Editing a minibinder against a bacterial NYN domain-containing protein

The target is a bacterial NYN domain-containing protein, or possibly one domain of it.

Target sequence: MSRVVYVFIDASNLWQAQKVKGKLFDFEKLKKYLKSKFNASELKVFYYTAYPAEGTREYSQDGKHKFFTYLKKGLNFVVRKKELKRIVIHNDGVGDSIQEKGNMDVEMTIDALHNIKKYDTAIFFTGDSDFLALVAYIKNTGKQVHIFSSKNNISQELRTGSNGYCDILNIKEDVWGRDLKHREGKH

Starting minibinder, 65 residues: MNKRIRLYSLLRDDDSETYQEILKILKKFKISIKQVISLLEDYIEDDPDDEDYKDFIEFLKIVKV

Here is the predicted structure of the unmutated complex.
């Protein structure tokens, strides 16, 4: 039996789970785990990530771009990148503040809809209830939809509106890789 | 190629129902067709050999007018 599985990963959702776990995923093992868990004959992964503009951090973004190349060329992920945009927020009586914006909901929605005839199962790594209408649409076409998120990052409506919910933190230990290091590590 | 003939060809394709449903969703979420075209053209710029969105971009450009 041939089952085609498309996976749509919101990198910020995945990052939040990794921070709580204290470990990074091994993405090659994550790909293999998902292929096995969903009994996929073909598995295609879309990875959606926002990254800081060069010069907005004290460190270079070169390491992130090397990681994106590994995902694309090494693991055959479709990598969708968006540079974070700075937004000035005007606060009455307090002065201006700066926030960064890099939401990729539109990109994920378009990819999922455009490819809908190609897959039998969609997996979303997201907890955002903004996707509830998309999930309902995909299910109504006869496809299976599964949601991965942590229990702290998932809306109740999305959790109950899918064909199945999986807590990212319950993914078996051998899929997780290195411990997260403190970036600012001190002696 | 005449745009009306091309649109008729695209709408007779097995993908035509999908394209129309995407338009409904874009309108429901108040997503600009111009923004989607620009986003998909960036995808092609990043990977010129990827033709997945070629017909859909053409469809959006015809429908937008």
């Amino acid at each position: 039996m041939s089952r085609v599985v498309y996976v749509f990963i919101d990198a910020s959702n995945l990052w939040q789970a990794q921070k709580v776990k204290g470990k990074l995923f091994d993405f090659e093992k994550l790909k293999k785990y998902l292929k096995s868990k969903f009994n996929a004959s073909e598995l295609k992964v879309f990875y959606y990530t926002a990254y800081p503009a060069e010069g907005t951090r004290e460190y270079s973004q070169d390491g992130k771009h090397k990681f994106f190349t590994y995902l694309k060329k090494g693991l055959n992920f479709v990598v969708r990148k968006k540079e974070l945009k700075r937004i000035v927020i005007h606060n009455d009586g307090v002065g201006d503040s700066i926030q960064e914006k890099g939401n990729m909901d539109v990109e994920m929605t378009i990819d999922a809809l455009h490819n809908i005839k190609k897959y039998d199962t969609a997996i979303f790594f997201t907890g955002d209830s903004d996707f509830l209408a998309l999930v309902a649409y995909i299910k109504n076409t006869g496809k299976q939809v599964h949601i991965f998120s942590s229990k702290n990052n998932i809306s109740q409506e999305l959790r109950t509106g899918s064909n199945g919910y999986c807590d990212i933190l319950n993914i078996k230990e051998d899929v997780w890789g290195r411990d997260l290091k403190h970036r600012e590590g001190k002696h | 190629m005449n745009k009306r003939i091309r649109l008729y060809s695209l709408l007779r394709d097995d993908d035509s129902e999908t394209y129309q449903e995407i338009l409904k969703i874009l309108k429901k979420f108040k997503i600009s067709i111009k923004q989607v075209i620009s986003l998909l053209e960036d995808y092609i710029e990043d990977d010129p050999d990827d033709e997945d969105y070629k017909d859909f971009i053409e469809f959006l450009k015809i429908v937008k007018v």

The site is mostly helical, spanning target Asp105 to Lys118 and Ala133 to Tyr137, with Arg80 on a nearby strand. All structures and changes in binding here are computed, not measured. Each mutant is made from, and compared with, the best design so far. Edited residues are the binder's, and the residues they contact are the target's.

Ile25Phe replaces a helix 2 isoleucine resting on Leu113 and Tyr137. Predicted association is strongly favored over the starting design, and the edit is kept. The ring holds both contacts and adds Thr109, Ala133 and Leu134, probably filling this largely nonpolar patch more completely.

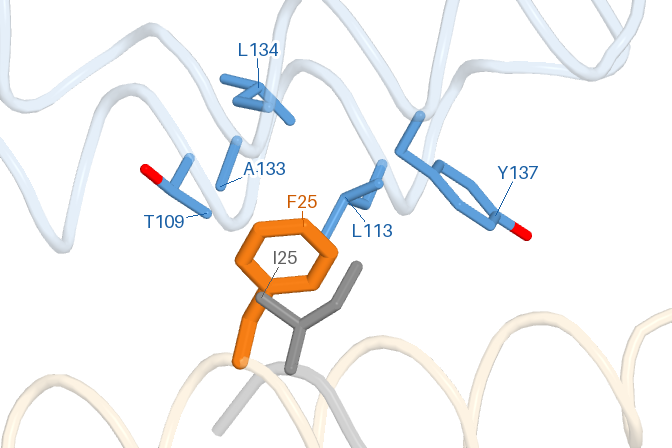
Ile25Phe by target Thr109, Leu113, Ala133, Leu134 and Tyr137, with the old side chain gray, the new orange and the target blue. Throughout, dashed lines are the polar contacts of just the one model drawn; a bond that most other predictions lack is treated as absent in the text.

Phe56His changes a helix 4 ring lying against His114. This mutant is dropped, as it is predicted to bind far worse. No reliable bound structure emerges, though a more polar ring may pack less well here.

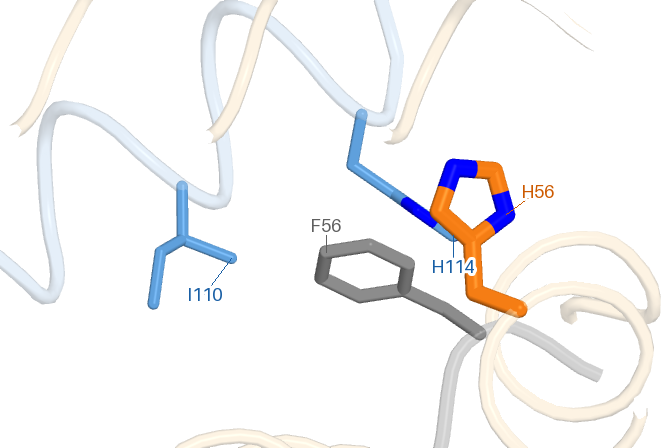
Phe56His with target Ile110 and His114.

Tyr53Trp enlarges a helix 4 residue that touches Ile110 and His114 and hydrogen bonds to Asp111. As a result, predicted affinity decreases sharply. The binder's placement becomes uncertain; tryptophan lacks the hydroxyl and may be too bulky.

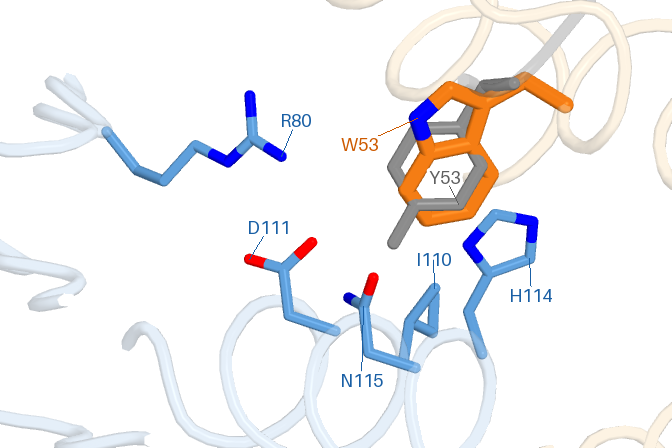
Tyr53Trp with target Ile110, Asp111 and His114.

Ile31Phe, Tyr43Asp and Tyr53Met alter a loop contact with Val106, a helix 3 contact with Arg80, and the tyrosine bonded to Asp111. Engineered into the best design so far, they greatly loosen predicted binding. Without a dependable structure of the complex, no single edit can be blamed.

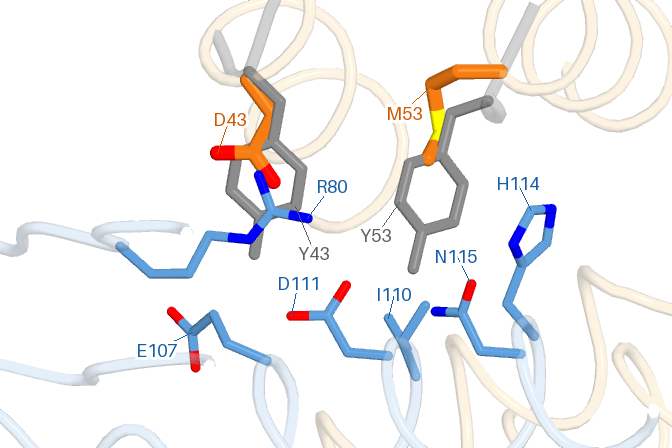
Tyr53Met and Tyr43Asp laid onto the earlier pose, by target Arg80, Asp111 and His114.

Lys28Leu and Phe29Tyr change a lysine grazing Ala133 and a ring against Asp105, Val106 and Thr109. The predicted binding call is no change, and neither is kept. Tyr29 retains Thr109 and hydrogen bonds to the Asp130 backbone, perhaps offsetting the lost packing. Leu28 still only grazes Ala133.

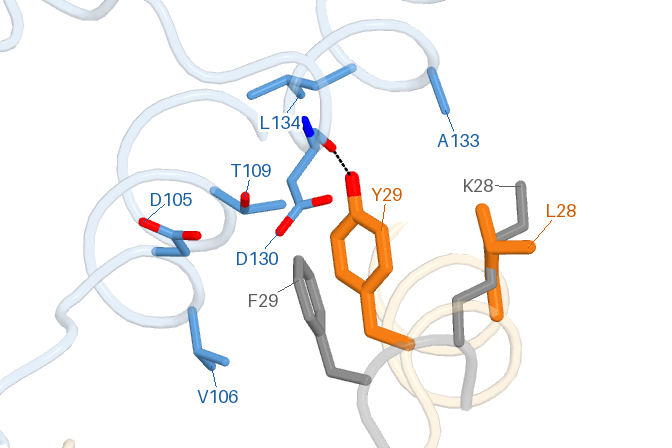
Phe29Tyr and Lys28Leu with target Thr109, Asp130 and Ala133.

Phe25Val shrinks the residue in the Leu113 patch, while Asp52Glu lengthens one with a salt bridge to Lys118 and a backbone hydrogen bond to His114. Predicted association is strongly disfavored. Glu52 keeps both interactions, but Val25 reaches only Leu113, so an underfilled patch is the likelier cause.

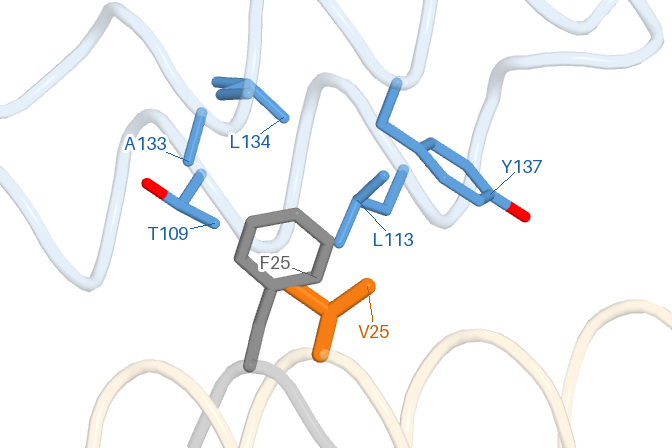
Phe25Val with target Leu113, Leu134 and Tyr137.

Ile22Gln, Tyr53Val and Phe56Gln replace side chains around His114, with Ile22 also touching Leu113 and Tyr53 reaching Ile110 and Asp111. The mutant is dropped, with far worse binding expected. It cannot be placed reliably, plausibly because smaller or more polar residues strip away nonpolar packing.

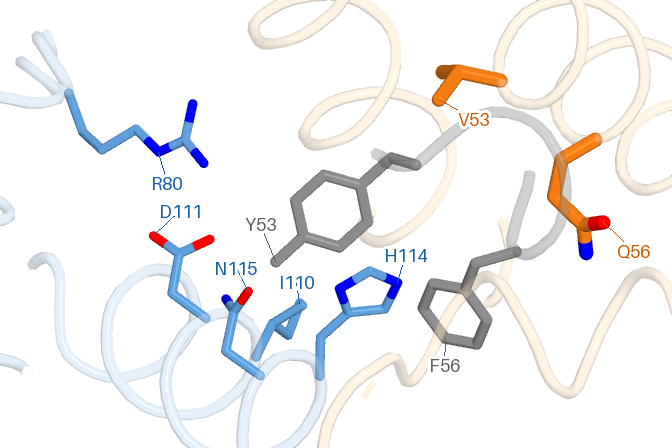
Tyr53Val and Phe56Gln laid onto the earlier pose, by target Ile110, Asp111 and His114.

Ile31Ala trims the loop residue on Val106, and Tyr43Phe removes the hydroxyl from the ring on Arg80. Predicted affinity increases, and both edits carry forward. Ala31 only brushes Val106, while Phe43 meets Glu107 as well as Arg80. Binder Asp50 and Asp15 gain salt bridges to Arg80 and Lys117 respectively, although binder Phe56 leaves His114. A slight resettling of the binder may explain the gain, which neither edit can claim alone.

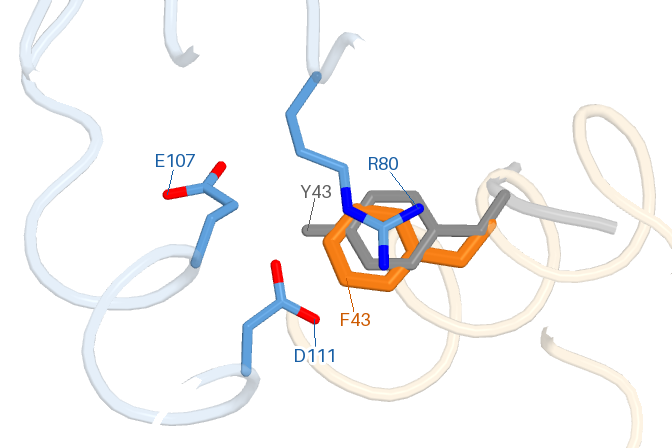
Tyr43Phe with target Arg80, Glu107 and Asp111.

Tyr19Phe alters a helix 2 ring that hardly reaches His114. The edit preserves predicted binding and is not kept. Phe19 stays peripheral, and binder Asp15 loses its bridge to Lys117, suggesting that neither hydroxyl nor bridge matters much.

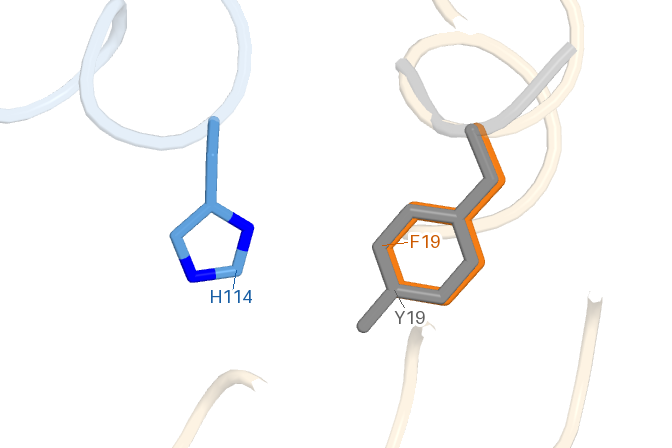
Tyr19Phe with target His114.

Val36Tyr enlarges a helix 3 residue in light contact with Val106 and Ile110. The predicted binding call is a large loss. No clear binding arrangement remains, possibly because the ring has no room.

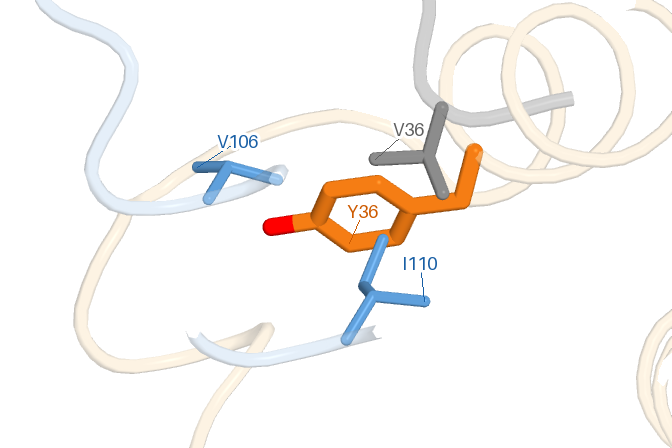
Val36Tyr with target Val106 and Ile110.

Leu39Trp and Asp50Trp replace a leucine against Glu107 and the loop aspartate paired with Arg80. Modelled association is strongly disfavored. The tryptophans touch the same partners, but the salt bridge goes, binder Phe43 leaves Glu107 and binder Asp52 leaves His114. Lost charge pairing and added bulk may both contribute.

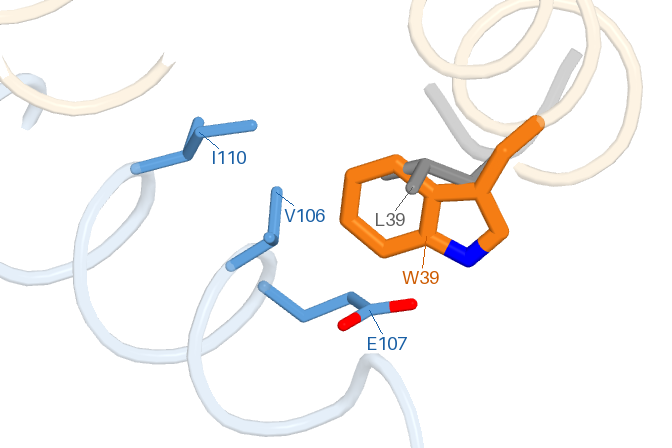
Leu39Trp with target Val106, Glu107 and Ile110.

Ile22Val shortens a side chain on Leu113 and His114, and Asp46Trp changes a residue with a backbone hydrogen bond to Lys72. Predicted to bind far worse, the mutant is dropped. The backbone bond survives, while Val22 loses His114. That gap may matter, though the contacts hardly explain so large a loss.

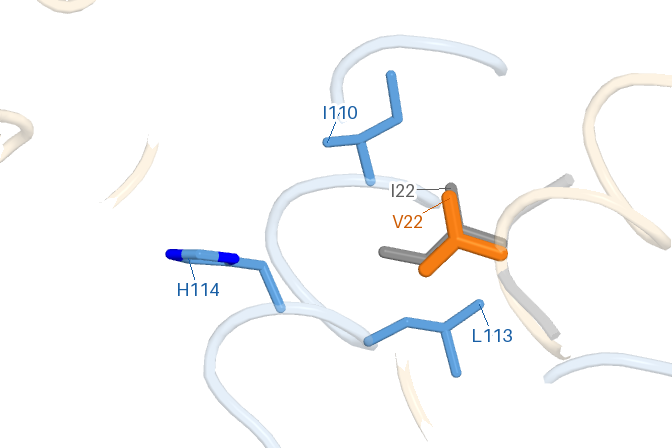
Ile22Val with target Ile110, Leu113 and His114.

Asp14Asn and Asp15Asn neutralize residues holding Lys117 by a backbone hydrogen bond and a salt bridge respectively, while Phe25Met replaces the ring in the Leu113 patch. As a result, computed affinity decreases. Asn14 keeps its bond, Asn15 loses the bridge, and Met25 reaches everything the ring did. The flexible methionine or the reduced negative charge could be responsible.

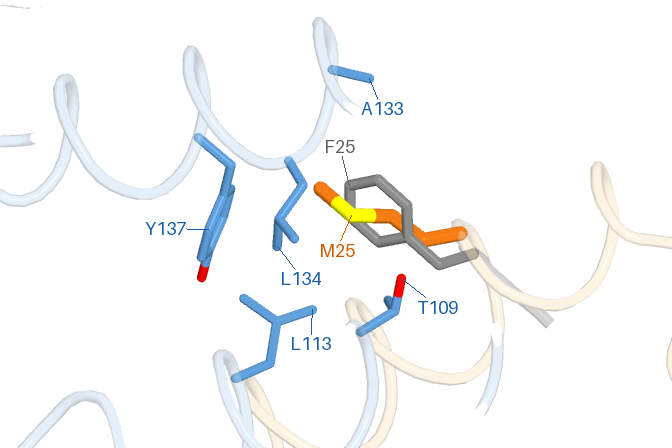
Phe25Met with target Thr109, Leu113 and Tyr137.

Glu21Val, Phe29Met and Phe43Leu change the residues on Tyr137, on Asp105, Val106 and Thr109, and on Arg80 and Glu107. Together they preserve predicted binding and are not kept. Val21 adds Leu113, Met29 keeps the ring's partners and Leu43 loses Glu107, so small effects may cancel.

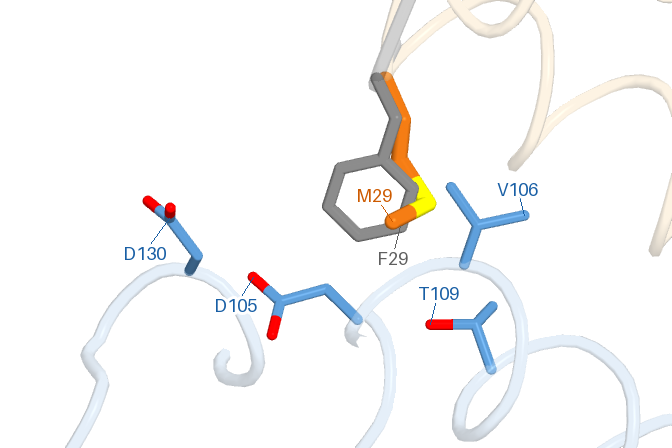
Phe29Met with target Asp105, Val106 and Thr109.

Tyr53Glu puts an acid in place of the ring contacting Ile110, Asp111 and His114. The predicted binding call is a large loss. The complex has no trustworthy structure; glutamate probably gives up ring packing and brings like charge near Asp111.

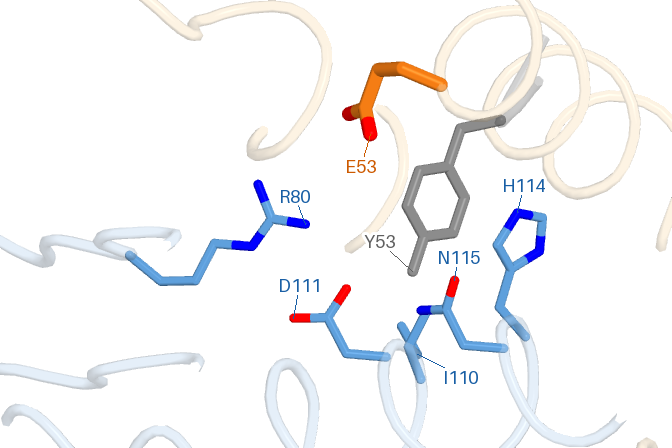
Tyr53Glu laid onto the earlier pose, by target Ile110, Asp111 and His114.

Leu11Phe and Ser16Val alter residues with no lasting target contact, while Phe29Met again replaces the ring on Asp105, Val106 and Thr109. Predicted association is favored over the best design so far, and all three carry forward. Met29 keeps those partners, Phe11 and Val16 stay off the interface, and binder Asp15 and Asp52 lose polar bonds to Lys117 and His114 respectively. The contacts do not explain the gain.

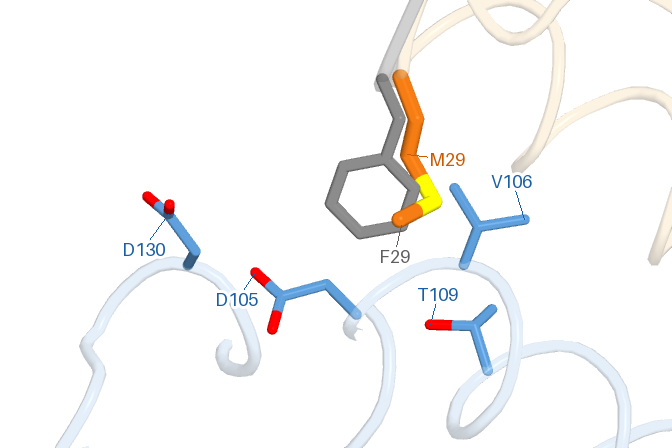
Phe29Met with target Asp105, Val106, Thr109 and Asp130.

Asp14Asn, Phe25Tyr and Asp47Gly change an aspartate now salt-bridged to Lys117, the ring in the Leu113 patch and a loop residue skimming Val78. This mutant is predicted to bind worse and is dropped. Asn14 loses the bridge, Gly47 makes no lasting contact, and Tyr25 trades Tyr137 for a hydrogen bond to the Ala133 backbone. The hydroxyl may suit the patch poorly, but its effect is not isolated.

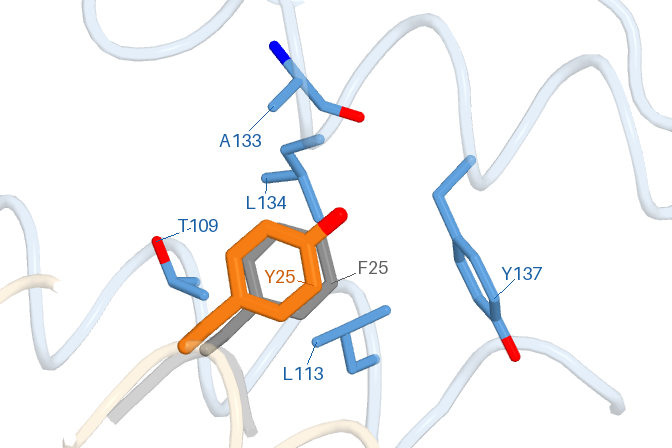
Phe25Tyr with target Leu113, Ala133 and Tyr137.

Thr18Ile, Glu21Ala and Leu39Ile replace a threonine lightly touching Leu113, His114 and Lys117, a glutamate on Tyr137 and a leucine on Glu107. Predicted affinity holds, and the edits are not kept. Ile18 settles against Ile116 and Lys117, Ala21 retains Tyr137 and Ile39 adds Val106. Binder Arg12 comes close to Lys117, and their repulsion may offset the added contacts.

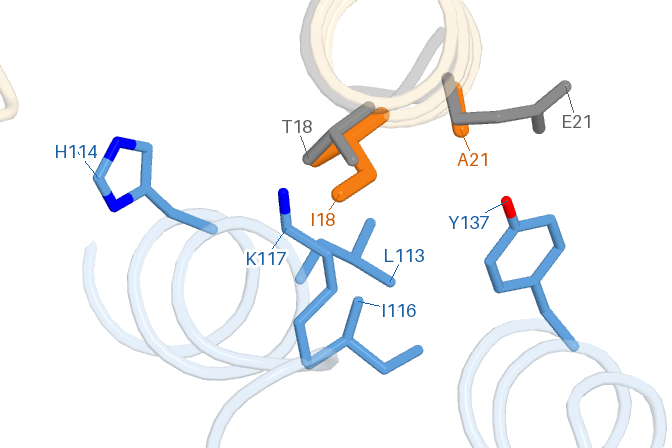
Thr18Ile and Glu21Ala with target Ile116, Lys117 and Tyr137.

The best design overall carries Leu11Phe, Ser16Val, Ile25Phe, Phe29Met, Ile31Ala and Tyr43Phe. It is predicted to bind far better than the start, with a confidently modelled interface.

Final sequence: MNKRIRLYSLFRDDDVETYQEILKFLKKMKASIKQVISLLEDFIEDDPDDEDYKDFIEFLKIVKV

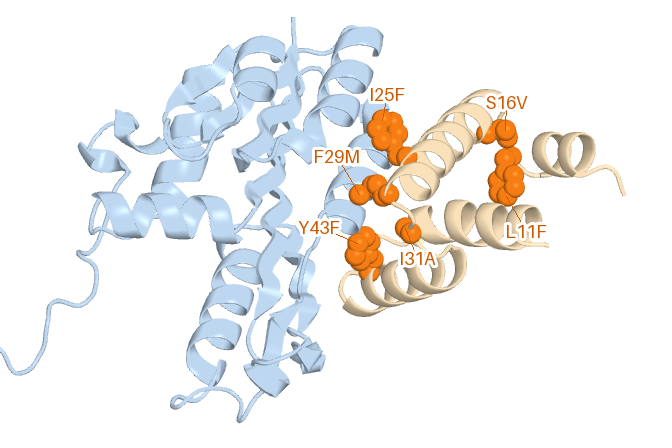
The final complex, target pale blue and binder pale orange, with side chains that differ from the start as orange spheres.

Against this target, the predictions favor a nonpolar binder face anchored by Phe25 and Tyr53. Position 25 does best with phenylalanine, filling the patch between target Thr109, Leu113, Ala133, Leu134 and Tyr137. Position 53 favors tyrosine, which lies against Ile110 and His114 while bonding to Asp111; every mutant replacing it fares far worse. Around these, the favored binder has Ile22 on Leu113 and His114, methionine or a ring at 29, Leu39 or Ile39 on Glu107, and Phe43 on Arg80 together with Ala31. Binder Asp14, Asp50 and Asp52 pair with Lys117, Arg80 and Lys118, though none is tested alone.

The predictions disfavor a bulky ring at binder position 36 and histidine at 56. Less certainly, because the edits come in groups, they also disfavor smaller or polar residues at 22 and 25, tryptophans at 39, 46 and 50, and loss of the acids facing the target's basic residues.